# A nanobody against an HxlR-type helix-turn-helix protein

The target is an HTH hxlR-type domain-containing protein from Bacilli.

Target sequence: MKELTIADTENFEIQSCRIEDGLEVLSGKWKLKILMQIFKNPTIRFSVLQKAIPGITQKMLTKNLRELEAEELIERRVYPTIPPKVEYALTEHGKELAPILDQLHYFGLKHRSYLEQKVNQKNG

Starting nanobody, numbered sequentially along the chain: QVQLVESGGGLVQAGGSLRLSCAASGSDFLIYRMGWYRQAPGKQREVVATSGLFGSTNYADSVKGRFTISRDNDKNTVDLQMNNLKPEDTADYYCRAEAYSSRSGTTAYWGQGTQVTVSS

This is the structural model for those sequences.
């Protein structure tokens, strides 16, 4: 029978729940909004993306795109036109978010309706 | 309110292919989970395939590998590509849009259906 050390216990707890790693992908003010736009427009230019997200600055958009690209969720595509066309698309890894986002979308609609129904029932 | 119009049904030989199309009009197509259902004579209506807003899909076991659902949020359409058709696939095929409402829970809107007949 092996004795568990403090390090083994901490490592076991980290390995048993990785939900925070998944949520970090969508964290911050902008990453989810950016991902949603790229899912809706599978090849989207920077300027179109910026216009689709109210309040985002060019600096904020650039930073968040670099972070998503560094996590291999999106890729930057450069087309040899004059002037060059630059677009963003989901990687195959990034596309794995689709079923997760669909479930969150459905739950969000259901939850909002549930809260509205509870307010109406209190008045009755 | 969403209105759904199916097209593409018909008579096809076993082993053949058909592509069904469902055009949606009216309000906010983007909030709906879309699907194709079918009902054979004397049987209950059953789910064939569903497609979420972000592209997740689910299929009945009986059609996996043969049918492909696709959704175009720009054109407000959902299509069902049916390959390697079998006589057992003979049915009326219905497009369905599903939304949640606090007043009525899950609300479904249905098209009028399109008939698919697969002859042996």
């Amino acid at each position: 029978m092996k004795e568990l050390t403090i390090a083994d216990t901490e490592n076991f707890e980290i390995q048993s729940c990785r939900i925070e790693d998944g949520l970090e992908v969508l964290s911050g003010k902008w990453k989810l909004k950016i991902l949603m736009q790229i899912f809706k427009n599978p090849t989207i230019r920077f300027s179109v993306l910026q216009k689709a997200i109210p309040g985002i600055t060019q600096k904020m958009l650039t930073k968040n795109l670099r972070e998503l690209e560094a996590e291999e969720l999106i890729e930057r595509r450069v087309y040899p036109t004059i002037p060059p066309k630059v677009e963003y698309a989901l990687t195959e890894h990034g596309k794995e978010l689709a079923p997760i986002l669909d479930q969150l979308h459905y739950f969000g609609l259901k939850h909002r309706s549930y809260l509205e129904q509870k307010v109406n029932q209190k008045n009755g | 309110q969403v209105q759904l119009v199916e097209s593409g049904g018909g008579l096809v030989q076993a082993g053949g292919s058909l592509r069904l199309s469902c055009a949606a009009s009216g309000s906010d197509f983007l909030i709906y989970r879309m699907g194709w259902y079918r009902q054979a004579p004397g049987k209950q209506r059953e789910v064939v395939a569903t497609s979420g807003l972000f592209g997740s899909t689910n299929y009945a076991d009986s059609v996996k590998g043969r049918f492909t659902i696709s959704r175009d949020n720009d054109k407000n359409t959902v299509d069902l590509q049916m390959n390697n058709l079998k006589p057992e696939d003979t049915a009326d095929y219905y497009c369905r849009a599903e939304a949640y409402s606090s007043r009525s829970g899950t609300t479904a809107y249905w098209g009028q259906g399109t008939q698919v007949t697969v002859s042996s």

All structures and changes in binding described here are a computer model's predictions, not measurements.

## L30I and L53Y

The first mutant changes two binder residues. L30, in CDR1, only grazes the target's K40 and H105. L53, in CDR2, lies against H105 and makes a backbone hydrogen bond to the target's D102.

Computed binding goes up, and this mutant becomes the parent. I30 packs against H105 and makes a backbone hydrogen bond to it, while Y53 keeps the bond to D102 and adds one to the target's Y106. Both loops seem better seated on this helix, though neither mutation can be credited alone.

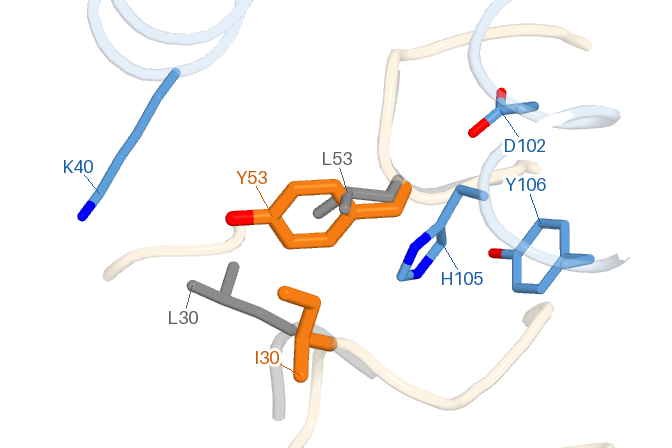
L30I and L53Y near the target's K40, D102, H105 and Y106, with old side chains gray, new ones orange and target residues blue. Here and below, any dashes link polar atoms that lie close in one sampled model; the text goes by what most predictions agree on, which may be fewer bonds.

## S102K

In CDR3, the binder's S102 hydrogen-bonds to the target's S113 and rests against both S113 and Q117. Lysine here is computed to be unfavorable.

K102 forms a salt bridge with the target's E116, but the serine's contacts disappear, as does a backbone hydrogen bond between the binder's Y32 and the target's Y106. An ion pair on a flexible side chain probably cannot repay the lost fit against S113.

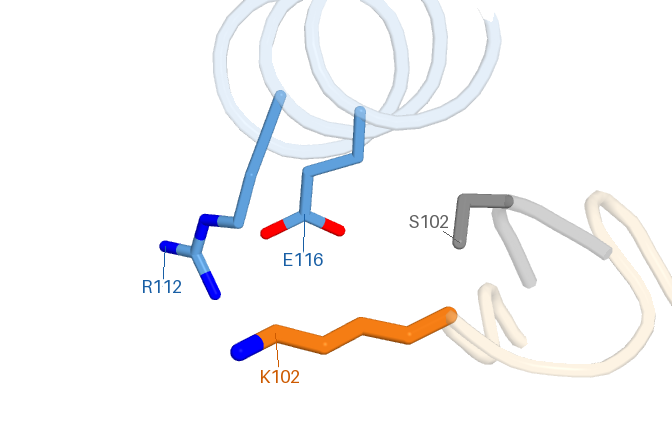
S102K beside the target's R112 and E116, with the old binder laid onto the new pose.

## S56A

The binder's S56, in CDR2, sits against the target's P99 and D102, bonding to D102 through both backbone and hydroxyl. With alanine, computed binding goes down sharply.

The model can no longer place the nanobody with confidence. Since only the hydroxyl is removed, its hydrogen bond to the aspartate is likely an important anchor.

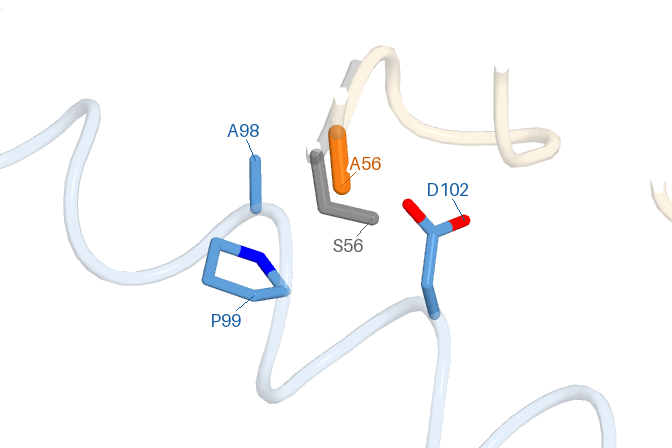
S56A with the target's A98, P99 and D102.

## F54I

The binder's F54 nestles among the target's M36, F39, A98, L101, D102 and H105, with a backbone hydrogen bond to D102. Substituting isoleucine is computed to be unfavorable.

I54 keeps that bond and still touches F39, L101 and D102, but no longer reaches M36, A98 or H105. A new salt bridge between the binder's D74 and the target's K40 comes with the loss of CDR3 packing on the target's S113. The smaller, branched side chain probably underfills this largely hydrophobic pocket.

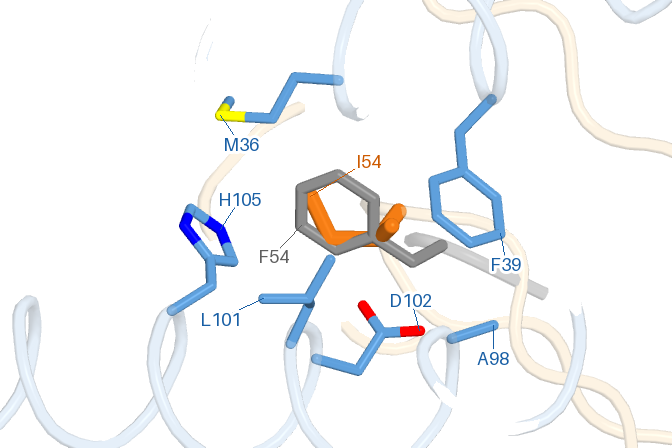
F54I among the target's M36, F39, A98, L101, D102 and H105.

## S56L

This mutant puts leucine in place of the binder's S56, which lies by the target's P99 and hydrogen-bonds to D102. Computed binding goes down a long way.

No reliable pose emerges. Like alanine, leucine has no hydroxyl to offer the aspartate, and extra hydrophobic bulk appears to be no substitute.

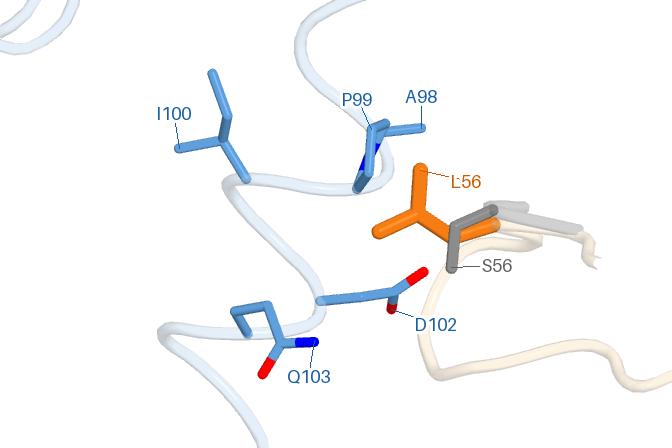
S56L laid onto the parent's pose, near the target's A98, P99, I100, D102 and Q103.

## Y32V

The binder's Y32, in CDR1, makes a backbone hydrogen bond to the target's Y106. Valine leaves computed binding about where it was, and the parent stays.

V32 packs against Y106 instead, and the binder's I30 and Y53 lose their backbone bonds to H105 and Y106. Meanwhile the binder's Y100 leaves the target's K110 for L109 and a hydrogen bond to E116. The gains and losses seem to cancel.

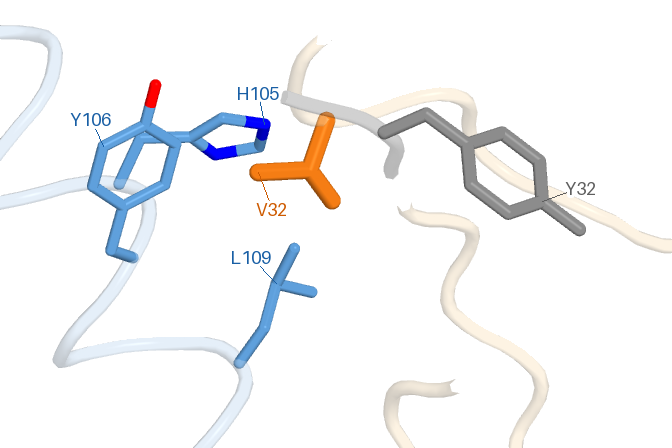
Y32V beside the target's H105, Y106 and L109.

## F54M and G55E

Two CDR2 neighbors change together: F54, which fills the pocket by the target's M36, F39 and L101, and G55, which only brushes A98 and D102. The pair is computed to be strongly unfavorable.

There is no trustworthy pose to inspect. Methionine gives up the ring, while glutamate restricts a flexible backbone and brings negative charge near the target's D102. Either could be responsible.

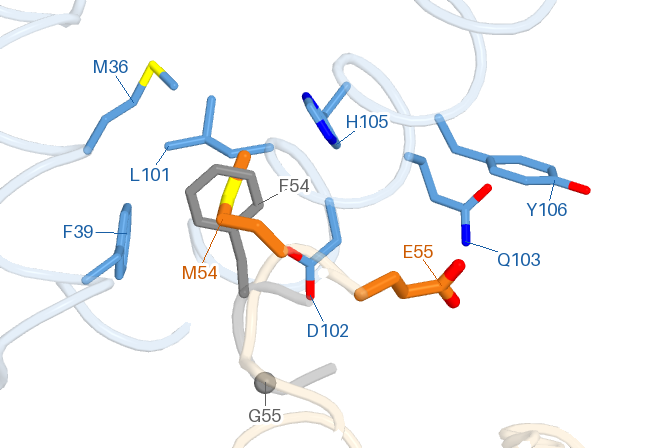
F54M and G55E with the target's M36, F39, L101, D102, Q103, H105 and Y106.

## S102H

Histidine now replaces the binder's S102, which contacts the target's S113 and Q117. Computed binding is essentially unchanged, so the mutation is not kept.

H102 retains a backbone hydrogen bond and packing with S113, which lysine lost. Staying against that residue may matter more than the serine hydroxyl does.

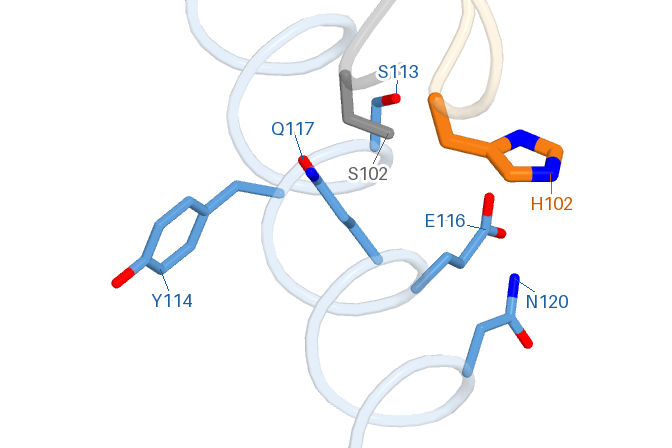
S102H near the target's S113, Y114, E116, Q117 and N120.

## F54H

Here the binder's F54, whose ring touches the target's M36, F39 and L101, becomes histidine. Computed binding goes down steeply.

The docking becomes uncertain. Histidine is aromatic but smaller and more polar, probably a poor match for these greasy walls.

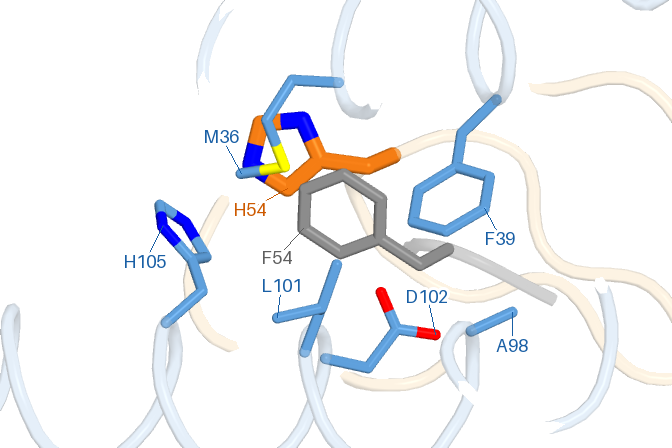
F54H among the target's M36, F39, A98, L101, D102 and H105.

## F54L

Leucine takes the place of the binder's F54, in the same pocket between the target's F39 and L101. This is computed to be highly unfavorable.

The model settles on no convincing pose, suggesting that hydrophobicity without a broad ring is insufficient. The contacts do not explain why leucine fares worse than isoleucine.

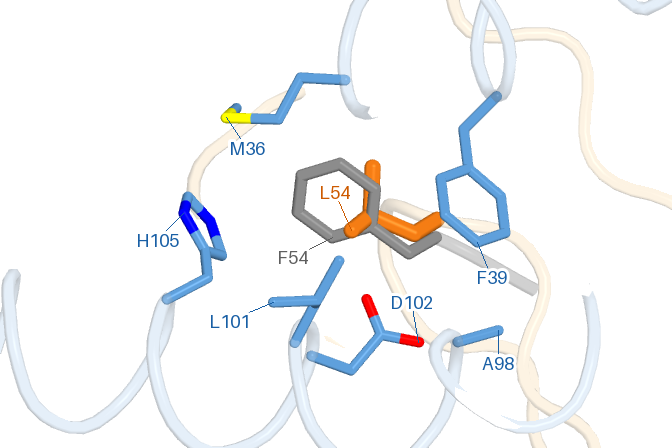
F54L with the target's M36, F39, A98, L101, D102 and H105.

## T106M

The binder's T106, in CDR3, has no consistent contact with the target. With methionine, computed binding goes up, making this mutant the parent.

M106 reaches the target's Y106, L109 and K110. The binder's I30, Y32 and Y53 also gain packing, on the target's L109, Y106 and H105 respectively. In exchange, I30 and Y32 lose their backbone hydrogen bonds, and the binder's R33 leaves Y106. The long, nonpolar side chain probably helps by covering a hydrophobic patch that threonine could not reach.

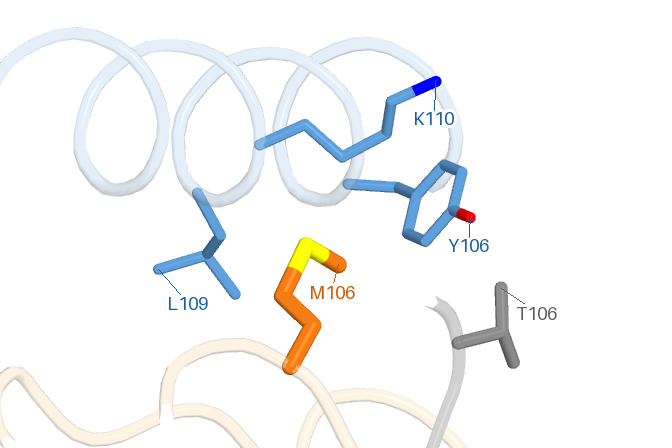
T106M with the target's Y106, L109 and K110, the old binder laid onto the new pose.

## F29S

F29, in the binder's CDR1, makes no lasting contact with the target. Serine is computed to be favorable, and is carried forward in the new parent.

S29 makes no steady contact either, so the interface does not explain the gain. An indirect effect on the loop's shape is possible.

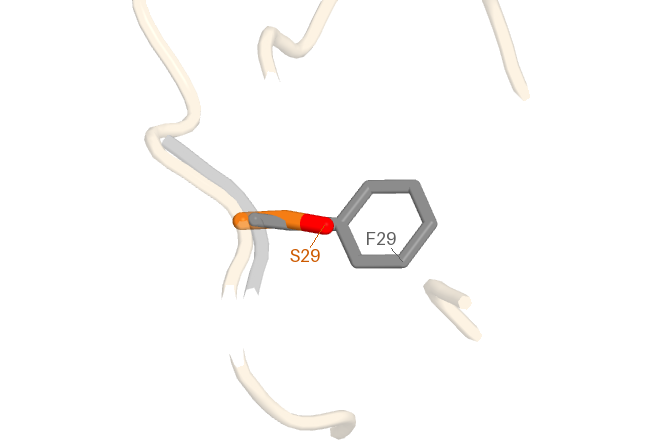
F29S, with no target residue close enough to be drawn.

## F54Q and S56R

This mutant alters both the binder's F54, in its hydrophobic pocket, and S56, which now rests on the target's A98 and P99 while still bonding to D102. Computed binding goes down markedly.

The pose is again unreliable. Glutamine is polar, and arginine, though complementary in charge to D102, may be too long for the serine's site. Their effects cannot be separated.

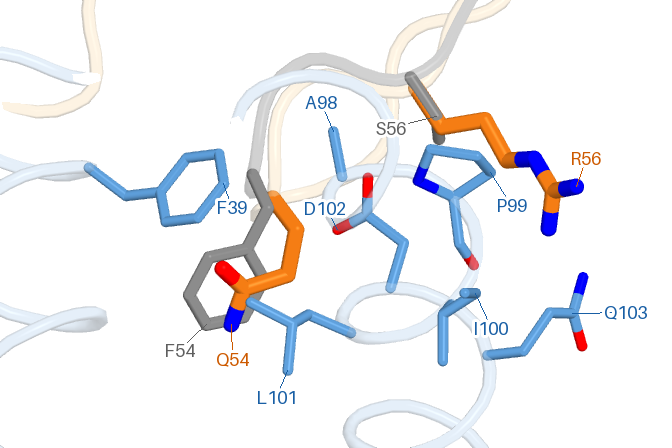
F54Q and S56R laid onto the parent's pose, near the target's F39, A98, P99, I100, L101, D102 and Q103.

## S56D

Aspartate replaces the binder's S56, whose hydroxyl bonds to the target's D102. The change is computed to be very unfavorable.

D56 packs against P99 and D102 and keeps the backbone bond, but the side-chain bond is gone and like charges now sit close together. As with alanine and leucine, the missing hydroxyl is the likely problem, here compounded by repulsion.

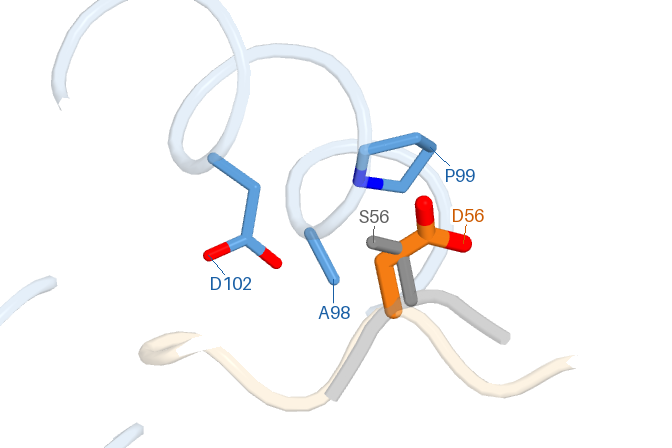
S56D beside the target's A98, P99 and D102.

## I30F and F54W

The binder's I30 leans on the target's L109, and F54 occupies the pocket lined by M36, F39 and L101. Enlarging both makes little difference to computed binding, and the parent is retained.

F30 touches the target's H105 as well as L109. W54 keeps most of the pocket contacts, trades A98 for K40 and adds a hydrogen bond to H105. The pocket seems to accept a larger ring, although one mutation could be masking the other's effect.

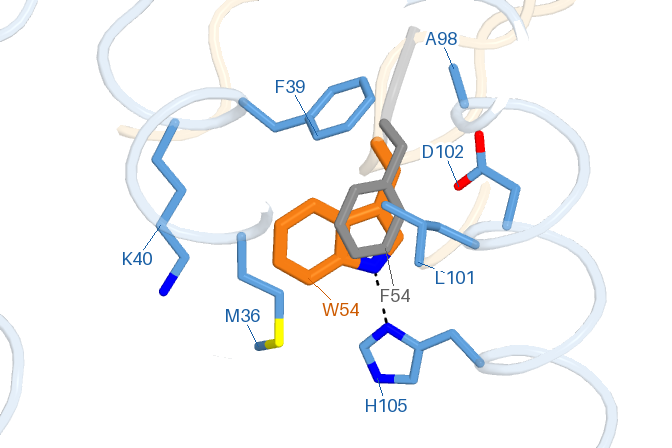
F54W among the target's M36, F39, K40, A98, L101, D102 and H105.

## What the target wants from a binder

The best design carries F29S, L30I, L53Y and T106M. Its computed binding is far above that of the starting nanobody, and its interface is predicted with moderate confidence.

Final sequence: QVQLVESGGGLVQAGGSLRLSCAASGSDSIIYRMGWYRQAPGKQREVVATSGYFGSTNYADSVKGRFTISRDNDKNTVDLQMNNLKPEDTADYYCRAEAYSSRSGMTAYWGQGTQVTVSS

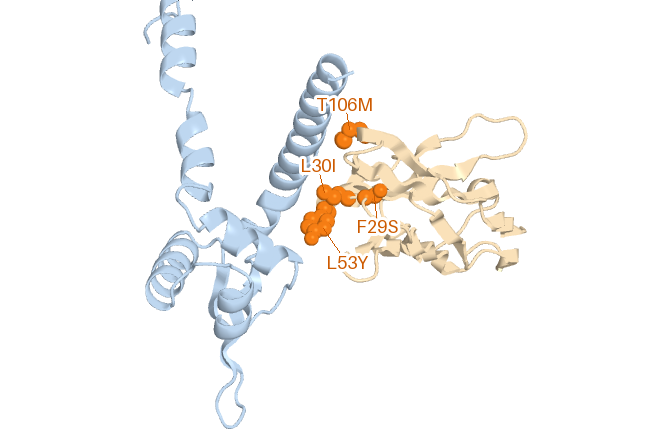
The final complex, with the target pale blue, the binder pale orange and side chains that differ from the start as orange spheres.

The predictions favor a CDR2 anchored on the target's D102, through backbone hydrogen bonds from binder positions 53, 54 and 56 and the hydroxyl of S56. Position 54 wants a large hydrophobic ring for the pocket by the target's M36, F39 and L101: phenylalanine, or possibly tryptophan.

Farther along the helix, they favor nonpolar cover for the target's H105, Y106, L109 and K110, supplied by the binder's Y53, I30, Y32 and especially M106. The binder's Y100 extends the interface over L109, R112 and S113, and hydrogen-bonds to E116. Binder positions 32 and 102 tolerate valine and histidine respectively, and serine is preferred to phenylalanine at 29, for unclear reasons.

The changes predicted to weaken binding, and so to avoid, are aliphatic or polar residues at binder position 54, loss of the hydroxyl or a negative charge at 56, and lysine at 102, even with its new salt bridge.